Designing an antibody Fv against an archaeal EthD domain-containing protein

Target, the EthD domain-containing protein: MVKLVLLKKPREGVSRDELIDYLRTVHGPHNSQLPGVDYTLSVQVDPAEEDAIPEDREHYDSSGTVPVDPADTRYDTLEIHEFDSIDDLIAAHSTDHSEEAEQGLHDVIDFEDEIAFVVRDEQLEG

Starting VH and VL, each numbered sequentially: VH: QVQLQQSGAELVKPGASVKLSCKASGYIDILDRINWVRQRPEQGLEWIGWIVLLSDNTQYNEKFKGKATLTTDTSSSTAYMQLSRLTSEDSAVYFCARRSRGSGLGYWGQGTLVTVSA VL: DIVMTQSPATLSVTPGDRVSLSCRASQSISAMLHWYQQKSHESPRLLIKYASDLASGIPSRFSGSGSGSDFTLSINSVEPEDVGVYYCQNSKKLPYTFGAGTKLELK

Structure prediction before any mutation:
Amino acid sequence: MVKLVLLKKPREGVSRDELIDYLRTVHGPHNSQLPGVDYTLSVQVDPAEEDAIPEDREHYDSSGTVPVDPADTRYDTLEIHEFDSIDDLIAAHSTDHSEEAEQGLHDVIDFEDEIAFVVRDEQLEG
Amino acid sequence: QVQLQQSGAELVKPGASVKLSCKASGYIDILDRINWVRQRPEQGLEWIGWIVLLSDNTQYNEKFKGKATLTTDTSSSTAYMQLSRLTSEDSAVYFCARRSRGSGLGYWGQGTLVTVSA
Amino acid sequence: DIVMTQSPATLSVTPGDRVSLSCRASQSISAMLHWYQQKSHESPRLLIKYASDLASGIPSRFSGSGSGSDFTLSINSVEPEDVGVYYCQNSKKLPYTFGAGTKLELK
């Protein structure tokens, strides 16, 4: 089991809301049809919205040494493409369906800003 | 810094085969593709095909099916192109070029000259 | 196959000139077009990706525009080192195809 992790932020001239809306309504549904994928979209919590950052959270450094402000993080969204194997991941991303997804993204992101990497989960004993 | 190092020039006879190599160094993304491009004397660029460097996934220009065969050695990060049944029309410089997600052909090898002479 | 048509075939310029190179696709390729520069005896170099995005390390005097089937590469002030052949490339449909090139030369 492997996960392709993708972090995105809007290209110049595109708002956070425009990027998120595109991912929710166009890109996400399209990518959910990749062969063998389990697709997840996560949206970074916006501190300007109420209760986005818990006011009494001890597991955040309240001294401000590591801020949890979306403007400081540079990325608004995280996507996960999960597959049974690396070979399945590669095959799914080598299709016309995947090529079409890249074409649509050009309007909302600059690919030079996208961060992508592959991981495996480790179950840790609690 | 990605570098692509291609094998040296080849002088071969008609009917022979040749196997060209393209070694990648630096970080290689799992989805990166090595593309092969032909440039015949005083002519433009022709796309031959691509292979995912870390797998056997390939695509070919129909024009080159049966002429070119793309393979990889993942342990050495090397892509190969075998050209079969060479004729004088196959004399050209052959480039490899790396394409990453969301880009064009961003990194090019230095090219390999193949000369087919009777 | 998508045919990429470049014009002019040759463009003679003086340093400092503003120039535009044309590329036309035989059918719509949206913004799936890349531009390359090839200097004499060198490998091609990516200049512009997706019609308008400047590739890393490319001088800002280069710019690209267009979508659909009509594309333009512009150099707002030509420098002597810009001499070479410029190719556009369809990347929307296989096989990927290149134009025949525009040769940029000094007068």
């Amino acid at each position: 089991m492997v996960k392709l992790v993708l972090l995105k932020k809007p290209r110049e001239g595109v708002s956070r809301d425009e990027l998120i809306d595109y991912l929710r309504t166009v890109h996400g549904p399209h990518n959910s049809q990749l062969p063998g994928v389990d697709y997840t979209l996560s949206v970074q919590v916006d501190p300007a919205e109420e209760d986005a950052i818990p006011e009494d959270r001890e597991h955040y450094d309240s001294s401000g040494t590591v801020p949890v402000d979306p403007a400081d993080t540079r990325y608004d969204t995280l996507e996960i493409h999960e597959f049974d194997s690396i070979d399945d991941l590669i095959a799914a991303h080598s299709t016309d369906h995947s090529e079409e997804a890249e074409q649509g993204l050009h309007d909302v992101i600059d690919f030079e800003d996208e961060i992508a990497f592959v991981v495996r989960d480790e179950q840790l004993e609690g | 810094q990605v570098q692509l190092q291609q094998s040296g020039a080849e002088l071969v006879k008609p009917g022979a085969s040749v196997k060209l190599s393209c070694k990648a160094s630096g970080y290689i993304d799992i989805l990166d593709r090595i593309n092969w491009v032909r440039q015949r004397p005083e002519q433009g660029l022709e796309w031959i095909g691509w292979i995912v460097l870390l797998s056997d996934n390939t695509q070919y220009n129909e024009k080159f099916k049966g002429k070119a065969t793309l393979t990889t050695d993942t342990s050495s990060s090397t892509a190969y192109m075998q050209l079969s049944r060479l004729t004088s029309e196959d004399s050209a410089v052959y480039f490899c070029a790396r394409r990453s997600r969301g880009s064009g052909l961003g990194y090019w090898g230095q090219g390999t000259l193949v000369t087919v002479s009777a | 196959d998508i045919v990429m048509t470049q014009s002019p075939a040759t463009l003679s310029v003086t340093p400092g000139d503003r120039v535009s190179l044309s590329c036309r696709a035989s059918q719509s390729i949206s913004a799936m077009l890349h531009w390359y520069q090839q200097k004499s005896h060198e490998s091609p170099r990516l200049l512009i990706k997706y019609a308008s995005d400047l590739a890393s390390g490319i001088p800002s005097r280069f710019s690209g525009s267009g979508s659909g089937s009509d594309f333009t590469l512009s150099i707002n002030s030509v420098e002597p080192e810009d001499v070479g052949v410029y190719y556009c490339q369809n990347s929307k449909k296989l096989p990927y195809t290149f134009g025949a090139g525009t040769k940029l030369e000094l007068k």

All structures and binding outcomes here are computed predictions, not measurements.

Round 1. What happens if we swap VH Asn57 to Tyr, VH Arg101 to Trp and VL Tyr96 to Lys? Prediction: binding is about the same, so we keep the starting design. In CDR-H3, Trp101 gives up arginine's salt bridges to target Glu102 and Glu114, but lies against Glu102 and Phe111 and hydrogen-bonds to Glu114. Tyr57 rests on target Ala91 and Ser94, and Lys96 pairs with target Glu99. Gains and losses may cancel.

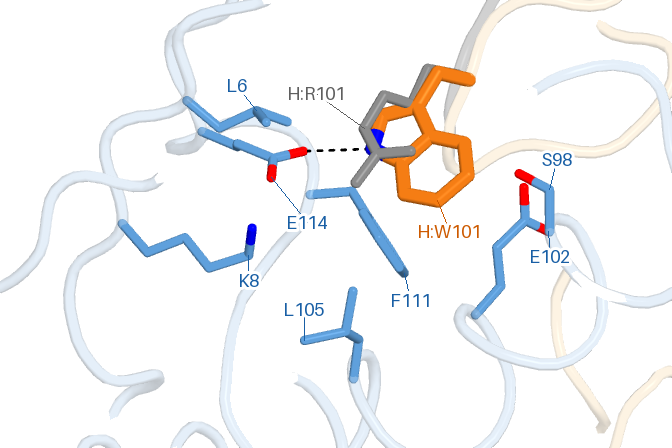
VH Arg101 to Trp near target Glu102, Phe111 and Glu114, with the old side chain gray, the new one orange and the target blue. The close-ups each come from a single predicted structure, whose polar contacts are dashed; the text follows the consensus of the predictions, so the two can differ.

Round 2. How about VH Arg101 to Pro, VH Gly102 to Ser and VL Ser52 to Ile? Prediction: weaker binding. Proline loses both salt bridges and, unlike tryptophan, offers little in return, which may explain the drop. Ser102 keeps the backbone hydrogen bond to target Glu102 and meets Phe111, while Ile52 only grazes target Arg11.

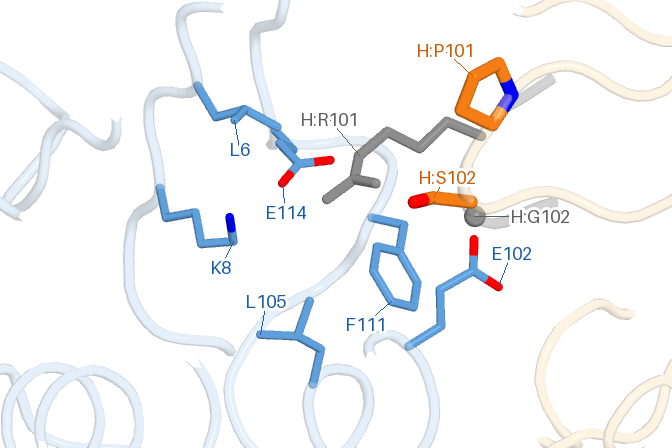
VH Arg101 to Pro and Gly102 to Ser near target Glu102, Phe111 and Glu114.

Round 3. Does swapping VH Ile30 to Leu matter? Prediction: binding hardly changes, and isoleucine stays. In CDR-H1, leucine loses target Val118 but still covers the helix residues Ile86 and Ile90. This greasy patch seems to accept either shape.

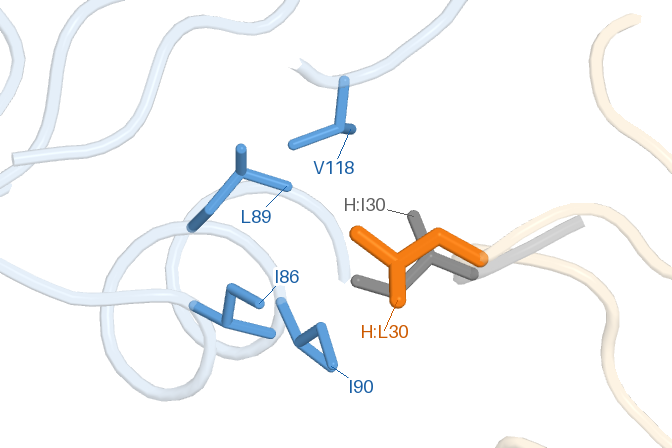
VH Ile30 to Leu beside target Ile86, Ile90 and Val118.

Round 4. What of VH Leu31 to Asn with VH Arg33 to Tyr? Prediction: binding is far weaker, and the Fv cannot be placed reliably. Leu31 had rested on target Ile90 and His93, while Arg33 bonded to the His93 backbone and paired with Glu99. The swaps remove a hydrophobic side chain and a charge at once, so we cannot divide the blame.

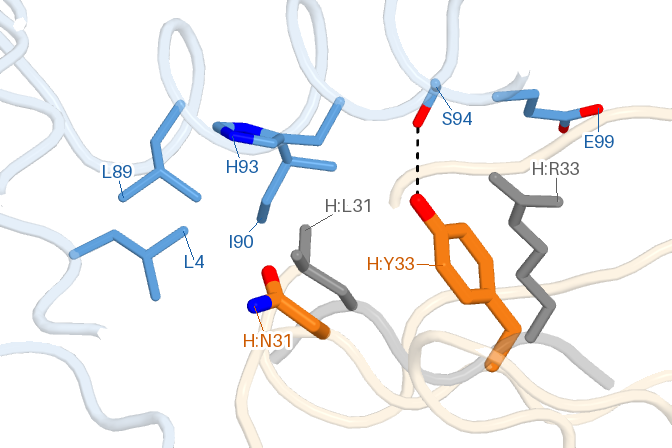
VH Arg33 to Tyr and Leu31 to Asn near target Ile90, His93 and Glu99.

Round 5. And VH Leu31 to Lys alone? Prediction: binding weakens. Lysine still lies against target His93 but loses Ile90. A charged tip is probably a poor substitute for leucine on this nonpolar surface.

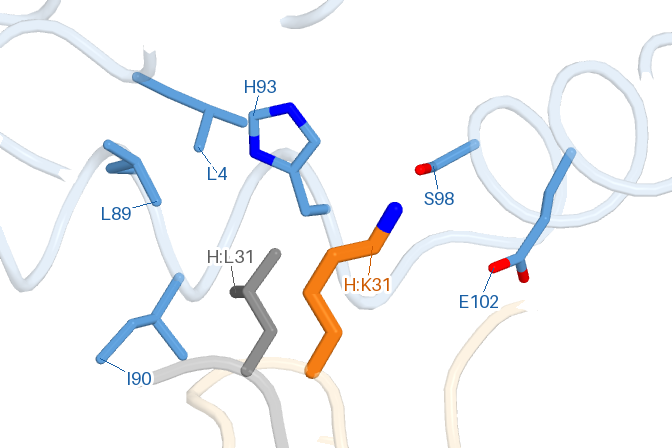
VH Leu31 to Lys beside target Ile90 and His93.

Round 6. Suppose we swap VH Ser55 to Thr, VH Gly102 to Phe and VL Tyr50 to Phe? Prediction: much weaker binding, with no trustworthy arrangement of the complex. Previously Ser55 touched target Ile90, Gly102 made a backbone hydrogen bond to target Glu102, and Tyr50 held target His106. A ring in place of glycine might crowd CDR-H3, but no swap is isolated.

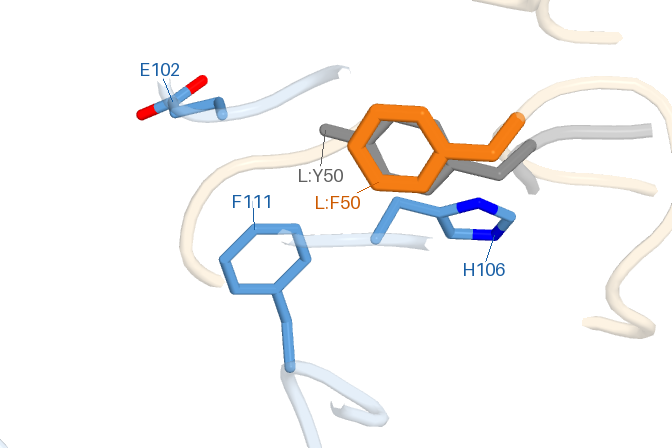
VL Tyr50 to Phe near target Glu102, His106 and Phe111.

Round 7. What do VL Ala31 to Gly and VL Leu94 to Gln do? Prediction: binding is stronger, and both swaps enter the working design. In CDR-L1, glycine drops a faint contact with target His106. In CDR-L3, glutamine brushes target Asp96, where leucine had no steady partner. Such marginal contacts do not explain the gain.

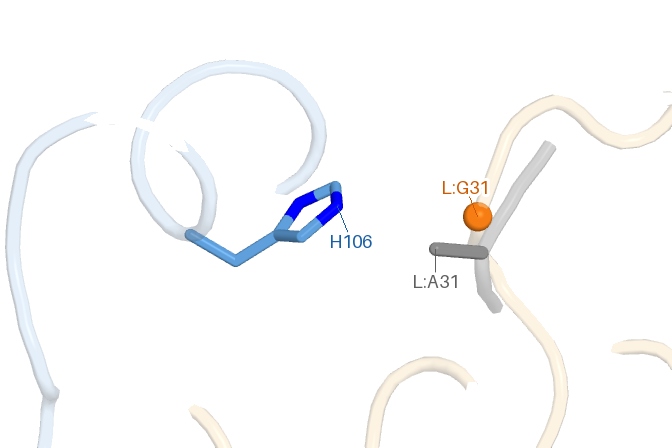
VL Ala31 to Gly near target His106.

Round 8. How do VH Leu31 to Glu, VL Gly31 to Ser and VL Tyr50 to Phe fare? Prediction: they bind more weakly than the working design. Like lysine, Glu31 keeps target His93 and loses Ile90, and it also brings negative charge near target Glu102. Ser31 and Phe50 both lie against target His106, so the VH swap is the likeliest cause.

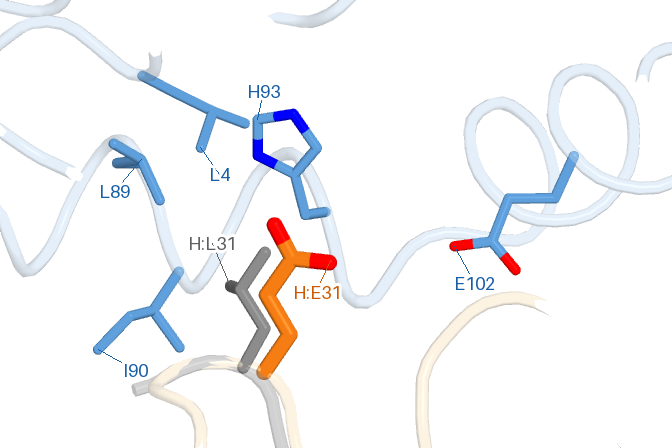
VH Leu31 to Glu near target Ile90, His93 and Glu102.

Round 9. What if we swap VH Ile30 to Gly and VL Tyr96 to Phe? Prediction: binding becomes far weaker. Glycine abandons target Ile86 and Val118 and scarcely reaches Ile90, whereas Phe96 loses only a faint touch on target Glu99. Since leucine served at VH position 30, the missing hydrophobic bulk is the probable cause.

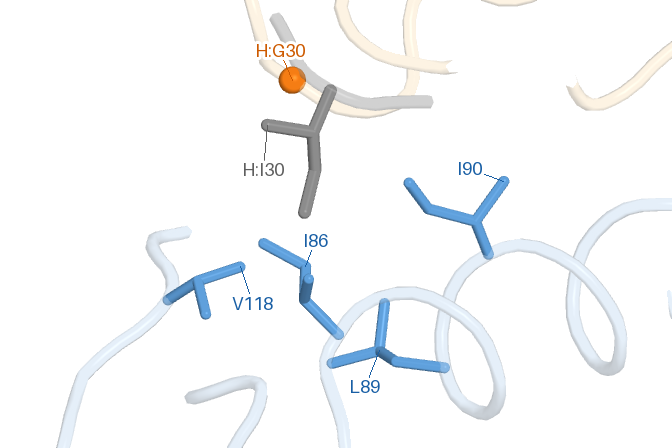
VH Ile30 to Gly beside target Ile86, Ile90 and Val118.

Round 10. What does VH Asn57 to Tyr do by itself? Prediction: binding is essentially unchanged, so the swap is left out. This CDR-H2 position already touches target Ser94, and the ring adds Ala91. More contact does not automatically bring a gain.

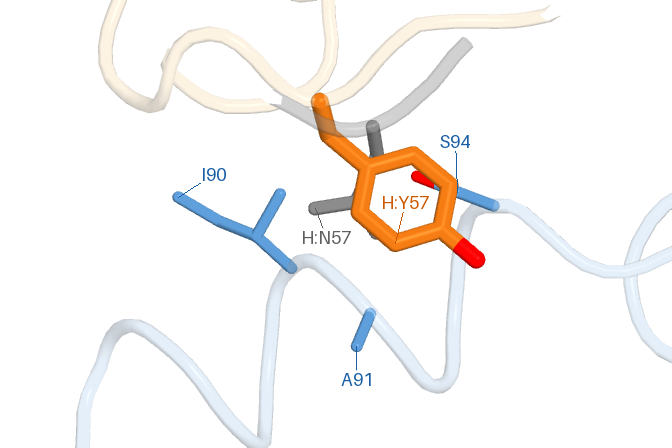
VH Asn57 to Tyr near target Ile90, Ala91 and Ser94.

Round 11. Now VL Ser30 to Asp, VL Tyr50 to Trp and VL Tyr96 to Thr? Prediction: binding stays level, and the working design stands. In CDR-L2, Trp50 keeps target His106 and extends to Gln103, suggesting room for a larger ring. Asp30 and Thr96 shed only slight contacts, with target Gln103 and Glu99 respectively.

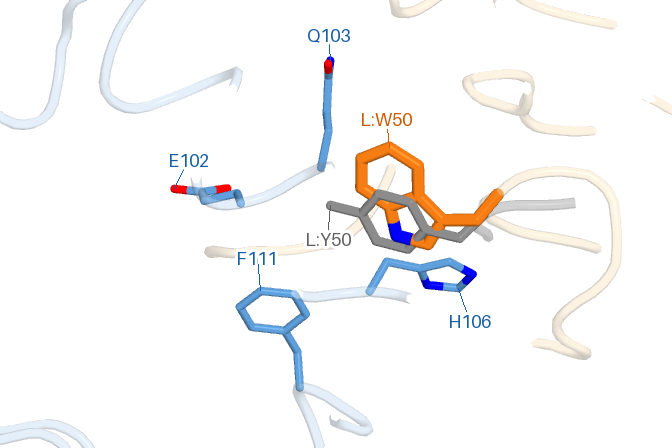
VL Tyr50 to Trp near target Gln103 and His106.

Round 12. What follows from VH Arg33 to Pro, VL Met32 to Gly and VL Ser56 to Ile? Prediction: far weaker binding. Proline loses the salt bridge to target Glu99 and the hydrogen bond to the His93 backbone. Gly32 loosens contact with target Gln103, and Ile56, like serine, just skims target Glu112. Both rounds that remove Arg33 fare very poorly, which suggests an anchor, though neither tests it alone.

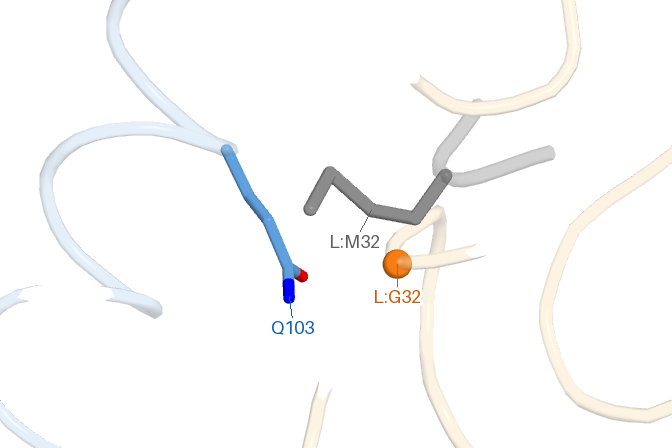
VL Met32 to Gly beside target Gln103.

Round 13. What about VL Met32 to Ser on its own? Prediction: binding strengthens, and serine joins the working design. Methionine pressed against target Gln103, which serine only grazes, so added contact is not the reason. A small polar residue may simply suit this polar stretch of helix better.

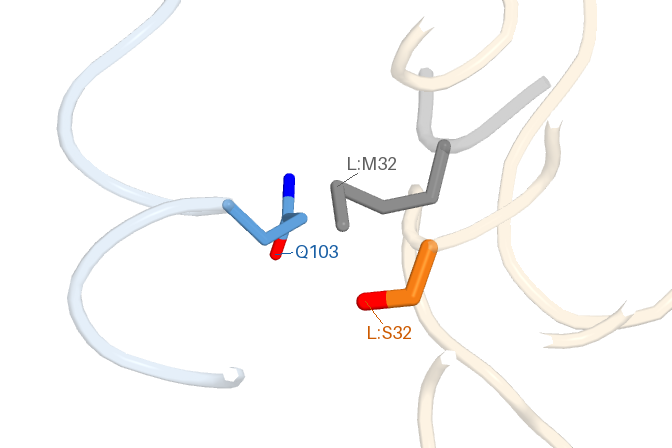
VL Met32 to Ser beside target Gln103.

Round 14. How about VH Asp29 to Phe, VH Asn57 to Tyr and VL Ser52 to Asp? Prediction: stronger binding, and we carry all three forward. Where aspartate hardly reached target Ala116, Phe29 lies on that strand's Ala116 and Phe117. Tyr57 trades a hydrogen bond to target Ser94 for broader contact across Ile90, Ala91 and Ser94. Asp52 gains a hydrogen bond to target His106, despite the nearby like charge of Asp107. Tyr57 alone was neutral earlier, so the other two may matter more, but neither is isolated.

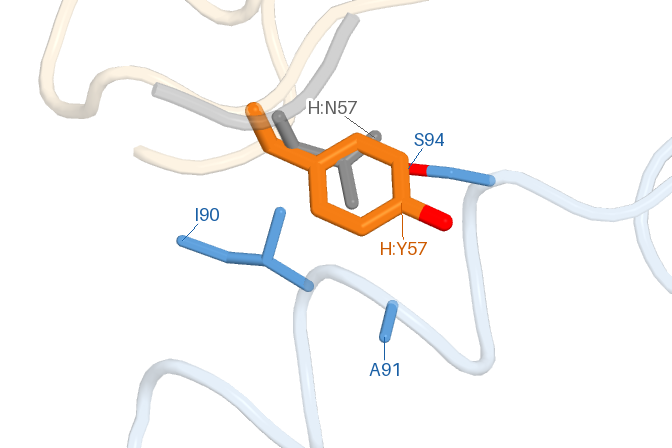
VH Asn57 to Tyr against target Ile90, Ala91 and Ser94.

Round 15. What happens with VH Arg101 to Trp, VH Gly102 to Arg and VH Ser103 to Gln? Prediction: binding is weaker, so the working design is retained. Trp101 reaches target Leu6 and hydrogen-bonds to Glu114. Arg102 takes over the Glu114 salt bridge and the awkward proximity to target Lys8, while Gln103 brushes target Phe111 and Glu112. Neither the salt bridge from position 101 nor the backbone bond from position 102 to target Glu102 survives, which may outweigh the new contacts.

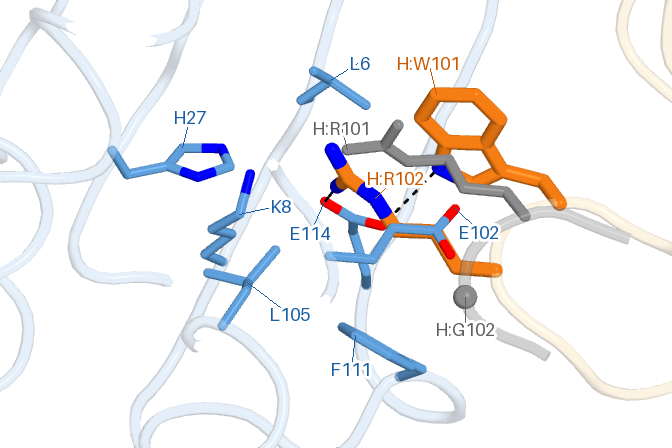
VH Arg101 to Trp and Gly102 to Arg near target Leu6, Lys8, Glu102 and Glu114.

The best design overall comes from round 14 and is predicted to bind far more strongly than the start, with a confidently modelled interface. It carries VH Phe29 and Tyr57, and VL Gly31, Ser32, Asp52 and Gln94.

Final sequences: VH: QVQLQQSGAELVKPGASVKLSCKASGYIFILDRINWVRQRPEQGLEWIGWIVLLSDYTQYNEKFKGKATLTTDTSSSTAYMQLSRLTSEDSAVYFCARRSRGSGLGYWGQGTLVTVSA VL: DIVMTQSPATLSVTPGDRVSLSCRASQSISGSLHWYQQKSHESPRLLIKYADDLASGIPSRFSGSGSGSDFTLSINSVEPEDVGVYYCQNSKKQPYTFGAGTKLELK

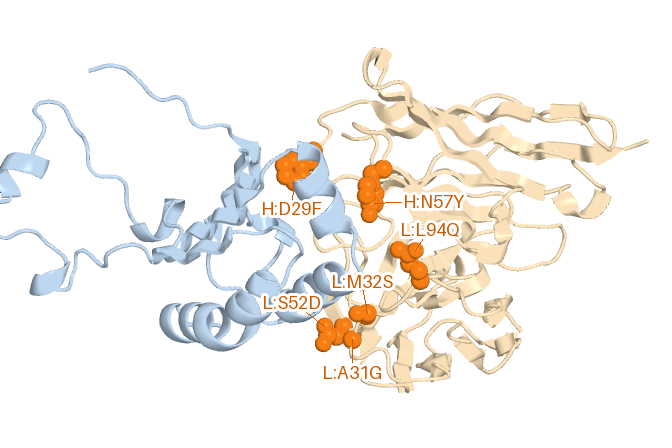
The final complex, with the target pale blue, the binder pale orange and side chains that differ from the start as orange spheres.

What does this target want? The predictions favor hydrophobic side chains over target Ile86, Leu89, Ile90 and His93: Ile or Leu at VH 30 and Leu at VH 31, with VH Phe29 extending the cover to target Ala116 and Phe117. They favor positive charge facing target Glu99, Glu102 and Glu114, supplied by VH Arg33, Arg99 and Arg101, with VH Gly102 bonding through its backbone. Around target Gln103 and His106, they favor an aromatic ring at VL 50 and small residues at VL 31 and 32. In the best design, VL Asp52 also bonds to target His106 and VL Asp53 pairs with target Arg11.

The predictions argue against charge at VH 31 and, less firmly because those swaps came in groups, against glycine at VH 30, losing VH Arg33, proline at VH 101 and bulk at VH 102.